User: The target is the PTS EIIB type-3 domain-containing protein from Actinomycetes.

Target sequence: MEILVVCGAGASSTFVAQRLKQAMRSSGVPYAVRAGNQASLLHDLDSADLILLGPHLADSLEDIRGLTEPAGTQVRLLPEDIYTDLEGTSALALILEALPMPDVAAAASTRKGLS

Starting minibinder: SMSAEELRRFLREAKRQVRALMRELRRFIRRTGNRLAKFMLRQSGILIDYMDRVEREAEKYSEAERAAIAEQIRLAIAAFQRYFRRLQAQ

Modelled complex:
């Protein structure tokens, strides 16, 4: 699973992606995350399973979905307060809603005595 | 590796290519009213603005960073061409 974070000028995407990577490591979520920017957006669309857009890109959401529809890439808008989400937990919650983790859920429901 | 002057030269040519694509996009939009083509025209303006910033600040990057930026821009232009062809085929 490949996740792309696009928040505009690039630097904010890097901060959100770093926080998200840390939240995923802490939660055992094995998805790949990278930061993008608007200048390279079209290049990055085909390689992502989920695109997380910064809140000021809200008016581009439907256009980006229109371009990604043939590939089935999911697109979600990050909440307005994403830049204060220092632990990355709001972004992680969006990811888990959009990209369910049946392996983690299946392992938990298997009820192994030792694991 | 890429010097600042080599990057500026690359950027002048890259902007020429993007502006040619913008002219094609404008013609397509006039003929079709295509909403996704309008979005792509806006994205092409963002790419031009980014290239202008990189050109102004070309000395701030290392030679390796300049080469990586040029490659990213080359890939962005190719993606523009790919998506525009996809729209035209509809």
């Amino acid at each position: 699973m490949e996740i792309l974070v696009v928040c505009g000028a690039g630097a904010s995407s890097t901060f959100v992606a770093q926080r998200l990577k840390q939240a995923m490591r802490s939660s055992g979520v094995p998805y790949a995350v990278r930061a993008g920017n608007q200048a390279s957006l079209l290049h990055d669309l085909d390689s992502a399973d989920l695109i997380l857009l910064g809140p000021h890109l809200a008016d581009s959401l439907e256009d980006i979905r229109g371009l990604t529809e043939p590939a089935g890439t999911q697109v979600r808008l990050l909440p307005e307060d994403i830049y204060t989400d220092l632990e990355g937990t709001s972004a992680l919650a969006l990811i888990l809603e959009a990209l369910p983790m049946p392996d983690v859920a299946a392992a938990a429901s298997t009820r192994k005595g030792l694991s | 590796s890429m010097s600042a002057e080599e990057l500026r030269r690359f950027l002048r040519e890259a902007k020429r290519q993007v502006r040619a694509l913008m002219r094609e996009l404008r013609r397509f939009i006039r003929r079709t009213g295509n909403r996704l083509a309008k979005f792509m025209l806006r994205q092409s303006g963002i790419l031009i603005d980014y290239m202008d910033r990189v050109e102004r600040e070309a000395e701030k990057y290392s030679e390796a960073e300049r080469a990586a930026i040029a490659e990213q821009i080359r890939l962005a232009i190719a993606a523009f061409q790919r998506y525009f062809r996809r729209l035209q085929a509809q």

Advisor: All structures and outcomes here are computed rather than measured, so real binding may differ.

User: What does Q43Y do to the binder?

Advisor: Predicted affinity is lower than for the starting design. Binder Gln43, on helix 2, hydrogen-bonds to the backbone of target Gln38. With tyrosine there is no reliable pose, perhaps because the bulky ring cannot reproduce that bond.

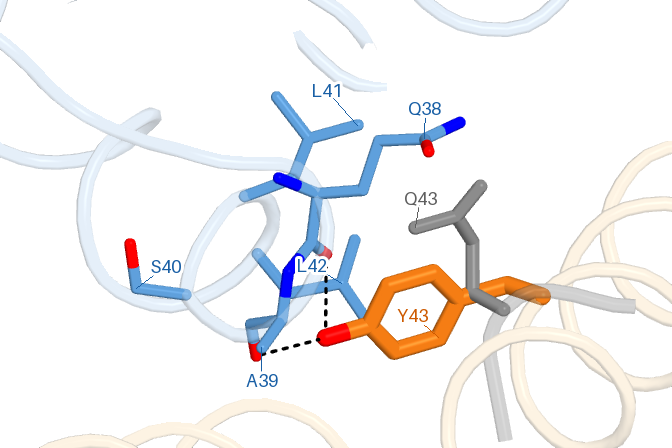
Q43Y near target Gln38 through Leu42, with the old side chain gray, the new one orange and target residues blue. Each close-up shows one of several predicted models, with close polar atoms joined by dashes; the text goes by what most predictions agree on, which may be fewer bonds.

User: What about Y83Q?

Advisor: It scores below the start. On helix 3, binder Tyr83 rests against target Leu42 and Leu67 and hydrogen-bonds to Asp46. The variant's placement is uncertain; glutamine probably covers those leucines poorly.

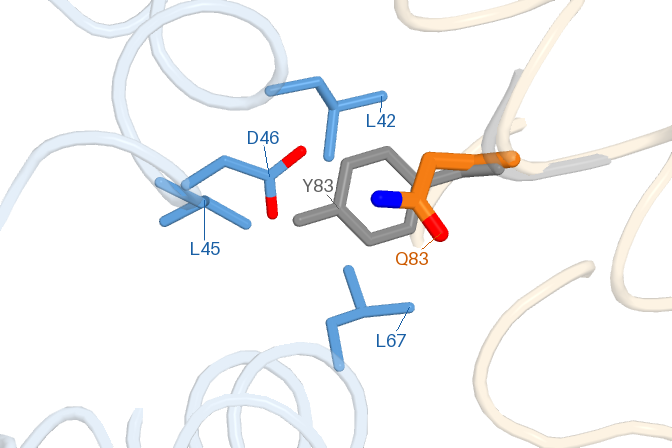
Y83Q laid onto the earlier design's pose, near target Leu42, Asp46 and Leu67.

User: And S44A?

Advisor: Predicted affinity is essentially unchanged. Neither serine nor alanine at this helix 2 position touches the target consistently, and serine stays.

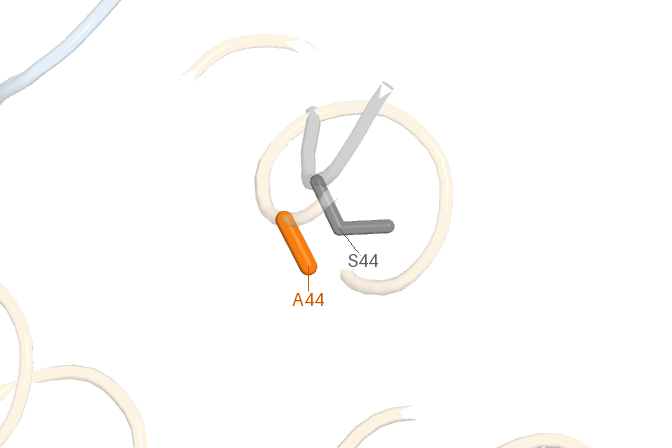
S44A, with no target residue close enough to draw.

User: How does F39L fare?

Advisor: It is computed to be unfavorable. Binder Phe39, on helix 2, lies against target Ser60, Asp63, Ile64 and Leu67. Leucine gives no dependable pose, suggesting that a smaller hydrophobic side chain cannot replace the broad ring.

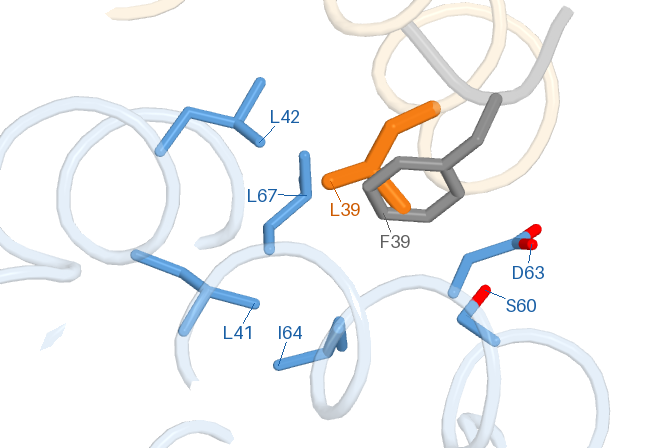
F39L beside target Ser60, Asp63, Ile64 and Leu67.

User: And F39Y?

Advisor: This variant comes out behind the start in the prediction, with its docking unresolved. Tyrosine keeps the ring, but its hydroxyl may be costly to bury near target Ile64 and Leu67. Both shape and nonpolar character seem to matter.

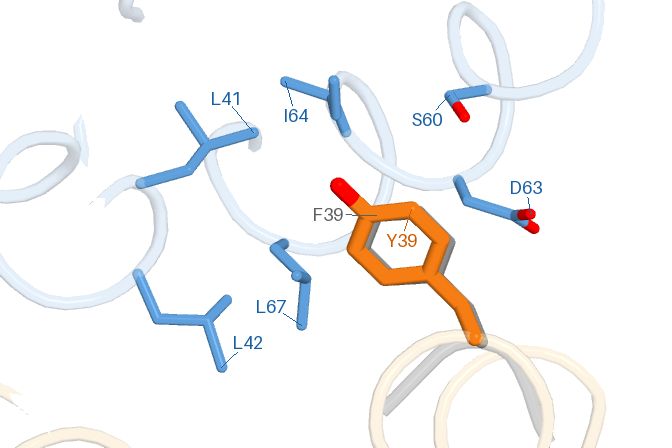
F39Y beside target Ser60, Asp63, Ile64 and Leu67.

User: What happens with L47F?

Advisor: The modelled interaction gets weaker. Binder Leu47, on helix 2, only grazes target Ala39, and phenylalanine leaves the complex poorly defined. So slight a contact does not explain the loss.

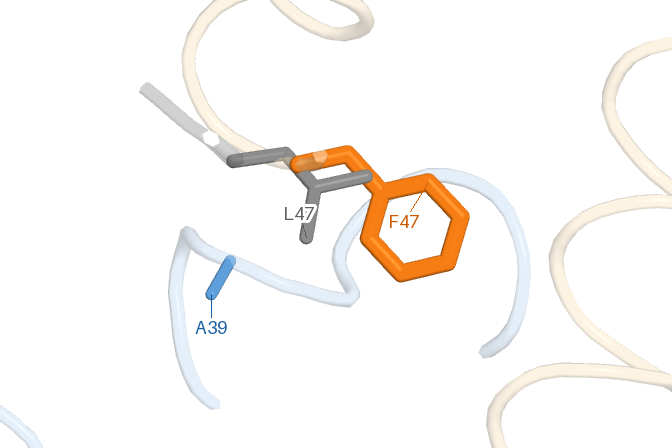
L47F near target Ala39.

User: What does R42L do?

Advisor: Predicted affinity is lower. Binder Arg42, on helix 2, forms a salt bridge with target Asp63. An uncharged leucine cannot, which may be why no convincing pose emerges.

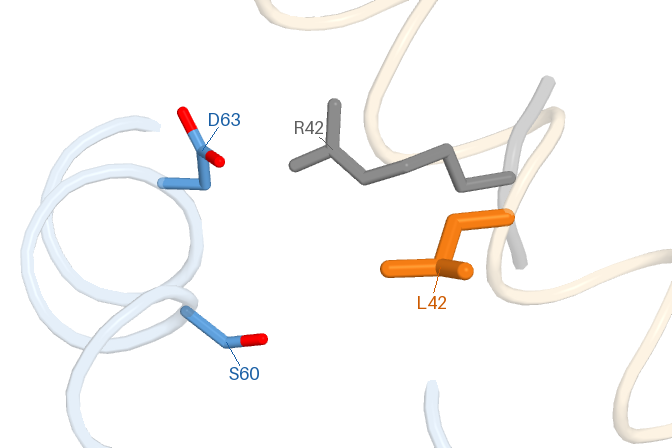
R42L near target Ser60 and Asp63.

User: How about A70R?

Advisor: It scores about level with the start and is not kept. Neither side chain at this helix 3 position has a steady partner on the target.

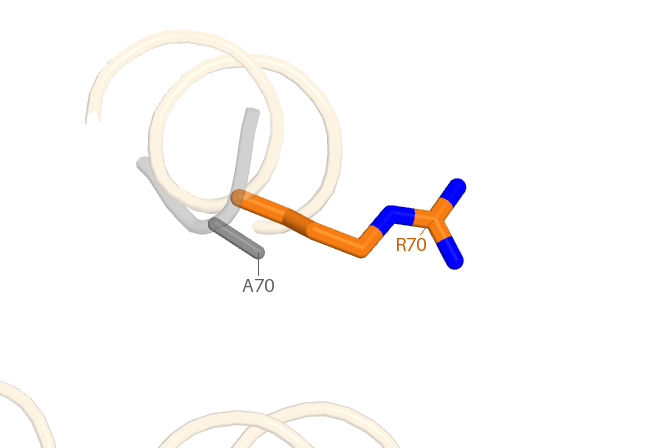
A70R, with no target residue near enough to show.

User: And A79V?

Advisor: The substitution is computed to be unfavorable. Binder Ala79, on helix 3, sits against target Leu42 and His43. Valine makes the placement unreliable, possibly because its branched side chain needs more room than a methyl group.

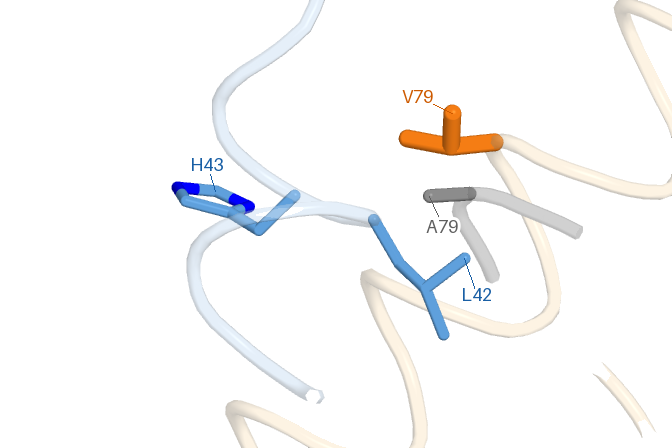
A79V beside target Leu42 and His43.

User: What comes of L75F?

Advisor: It scores below the start. Binder Leu75, on helix 3, leans on target His43. The variant cannot be placed with confidence; a larger, rigid ring may fit that histidine less well.

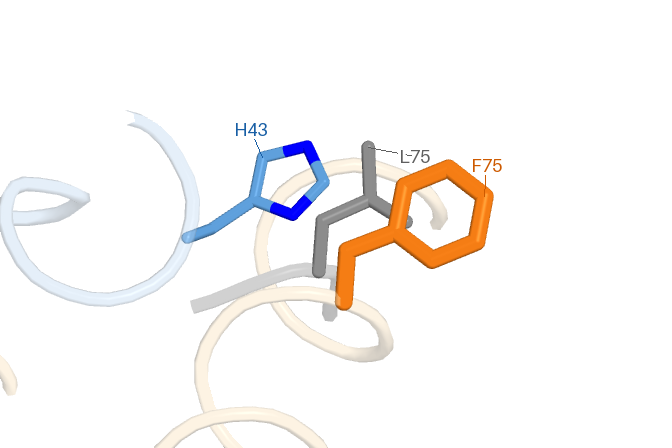
L75F beside target His43.

User: What about I46T?

Advisor: The modelled interaction gets weaker. Binder Ile46, on helix 2, packs against target Gln38. Threonine is similarly branched but offers less nonpolar surface, a plausible reason its pose is uncertain.

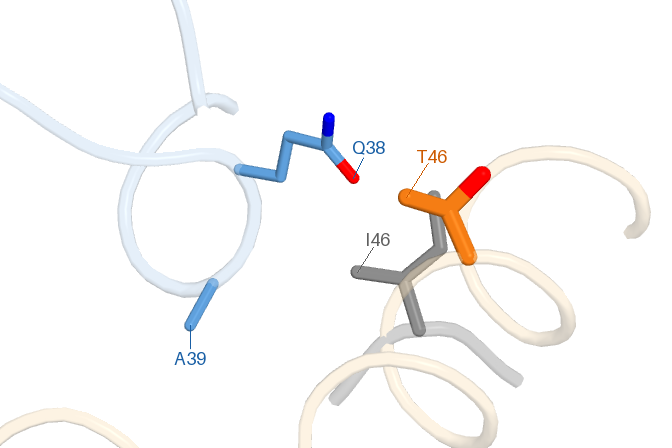
I46T near target Gln38 and Ala39.

User: And Q88K?

Advisor: The prediction hardly moves, so glutamine stays. This position near the end of binder helix 3 makes no lasting target contact with either residue.

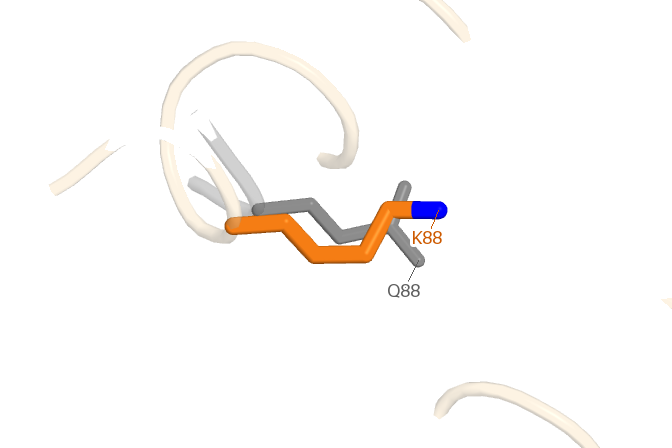
Q88K, with no target residue within drawing range.

User: How does Y83F compare?

Advisor: Predicted affinity is lower than for the start, and no trustworthy pose results. Phenylalanine retains a ring but lacks the hydroxyl for bonding to target Asp46. Together with Y83Q, this suggests the starting design benefits from both parts of tyrosine.

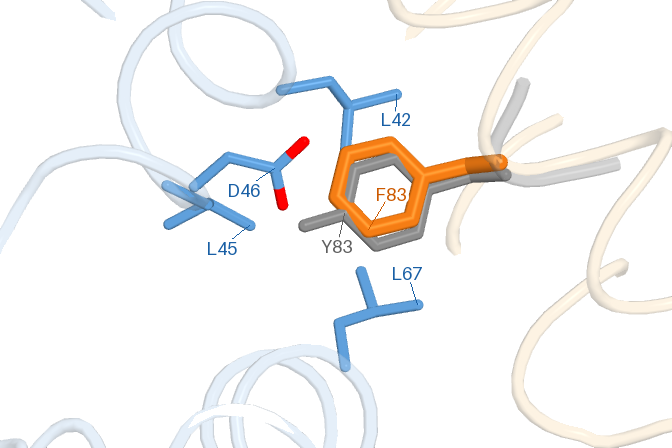
Y83F near target Leu42, Asp46 and Leu67.

User: What does A79Y do?

Advisor: It comes out behind in the prediction, with no settled binding mode. As with valine, the likely problem is crowding where binder Ala79 meets target Leu42 and His43.

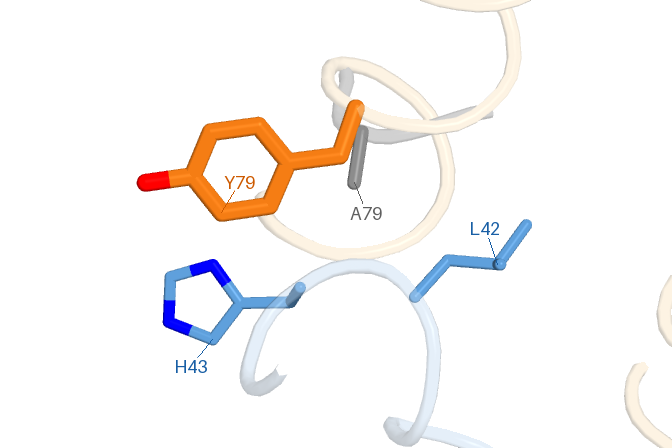
A79Y laid onto the earlier design's pose, beside target Leu42 and His43.

User: How about Q72K?

Advisor: Predicted affinity is higher, and this variant replaces the start as the current lead. Binder Gln72, on helix 3, has no consistent target contact, whereas lysine lies against target Ser40. Its long, flexible chain may reach that loop more easily, and its charge could suit nearby target Asp44.

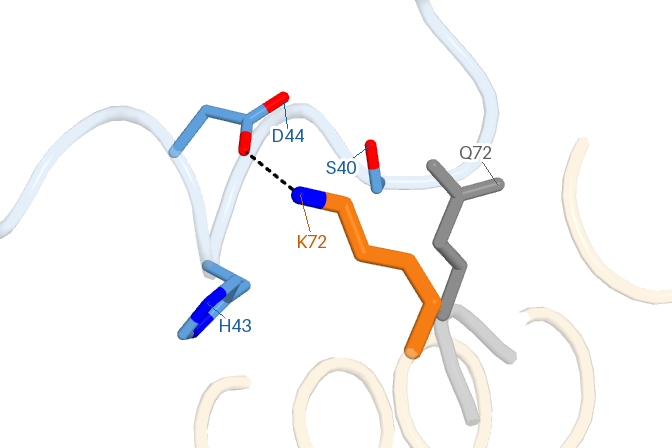
Q72K near target Ser40, His43 and Asp44.

User: What happens when F80V is added?

Advisor: It scores above the current lead and is carried forward with Q72K. On helix 3, valine touches target Leu42 just as phenylalanine does, but contacts shift elsewhere. Binder Arg35 gains a salt bridge with target Glu62, binder Gln43 meets target Leu42, and binder Ile46 meets target Ala39. Meanwhile, binder Leu36 and Met40 lose touch with target Gly66 and Leu42, respectively. The smaller side chain may let the helices settle differently.

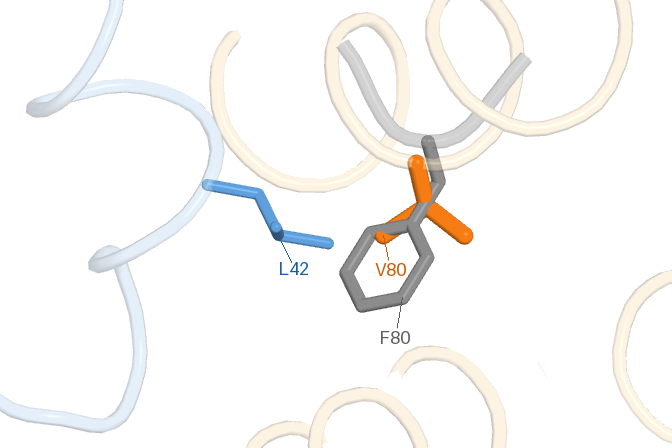
F80V beside target Leu42.

User: And A76T?

Advisor: The modelled interaction gets stronger, so the current lead becomes Q72K+F80V+A76T. Alanine and threonine both contact target Ser40 from helix 3. New packing appears between binder Arg35 and target Glu62 and between binder Lys72 and target His43, while binder Leu36 regains target Gly66. Threonine may fill the space by the loop more snugly.

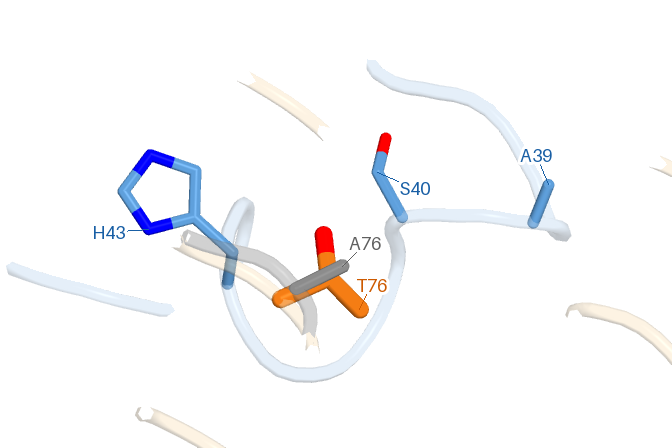
A76T near target Ala39, Ser40 and His43.

User: What does I46S do?

Advisor: It scores far below the current lead. Serine only brushes target Gln38, where binder Ile46 packs. Binder Gln43 also loses its hydrogen bond to that residue's backbone, and binder Arg35 stops packing against target Glu62. As I46T also suggests, nonpolar bulk here seems to brace the interface.

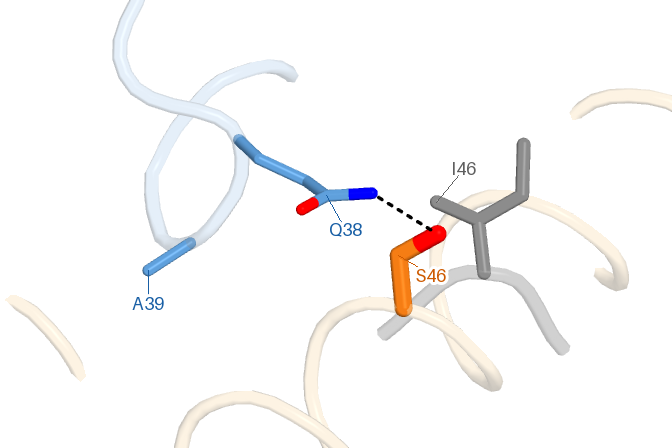
I46S near target Gln38 and Ala39.

User: How does L36Y fare?

Advisor: It roughly ties with the current lead in the prediction and is not adopted. From helix 2, tyrosine covers target Asp63, Gly66 and Leu67, as leucine does. Binder Arg35 loses its packing and salt bridge with target Glu62, and binder Arg86 loses its hydrogen bond to the backbone of target Leu67. The contacts do not explain why these losses are tolerated.

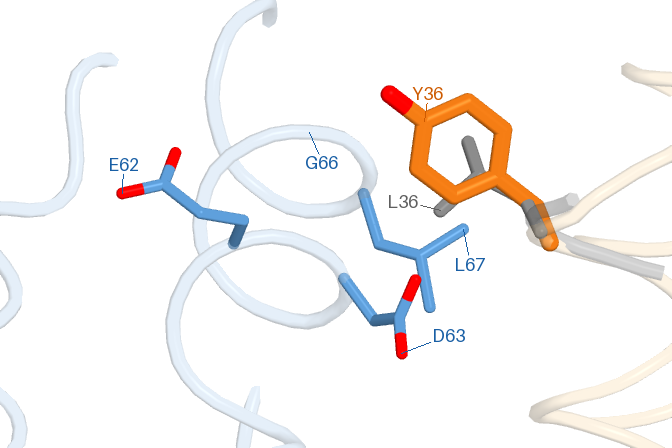
L36Y near target Glu62, Asp63, Gly66 and Leu67.

User: Which design is best overall?

Advisor: Q72K+F80V+A76T, which has far higher predicted affinity than the start and a confidently modelled interface.

Its sequence: SMSAEELRRFLREAKRQVRALMRELRRFIRRTGNRLAKFMLRQSGILIDYMDRVEREAEKYSEAERAAIAEKIRLTIAAVQRYFRRLQAQ

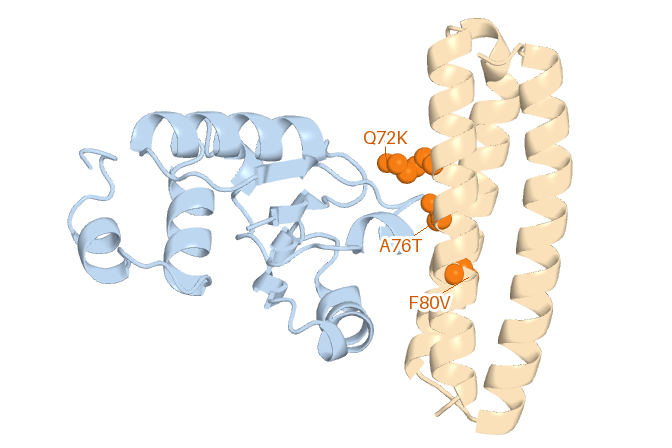
The whole final complex, with the target pale blue, the binder pale orange and the Q72K+F80V+A76T side chains as orange spheres.

User: What does this target want from a binder?

Advisor: The predictions favor a hydrophobic center: binder Phe39 against target Ile64 and Leu67, and binder Tyr83 across target Leu42 and Leu67. Tyrosine is preferred there in the starting design, although its hydrogen bond to target Asp46 is absent from the final model. Beside target Leu42, modest size is favored, with alanine at binder position 79 and valine at 80.

Along the target's Gln38 to Ser40 loop, they favor binder Gln43 for its backbone hydrogen bond and binder Ile46, Lys72 and Thr76 for packing, with binder Leu75 against neighboring target His43. Positive charges complement the target's acids: binder Arg35 pairs with target Glu62 and Asp63, and binder Arg42, Lys72 and Arg82 with target Asp63, Asp44 and Asp46, respectively.

On the binder, the predictions argue against small polar residues at 46, larger side chains at 79, aromatic replacements at 43, 47 and 75, leucine or tyrosine at 39, and trading the charge at 42 for leucine.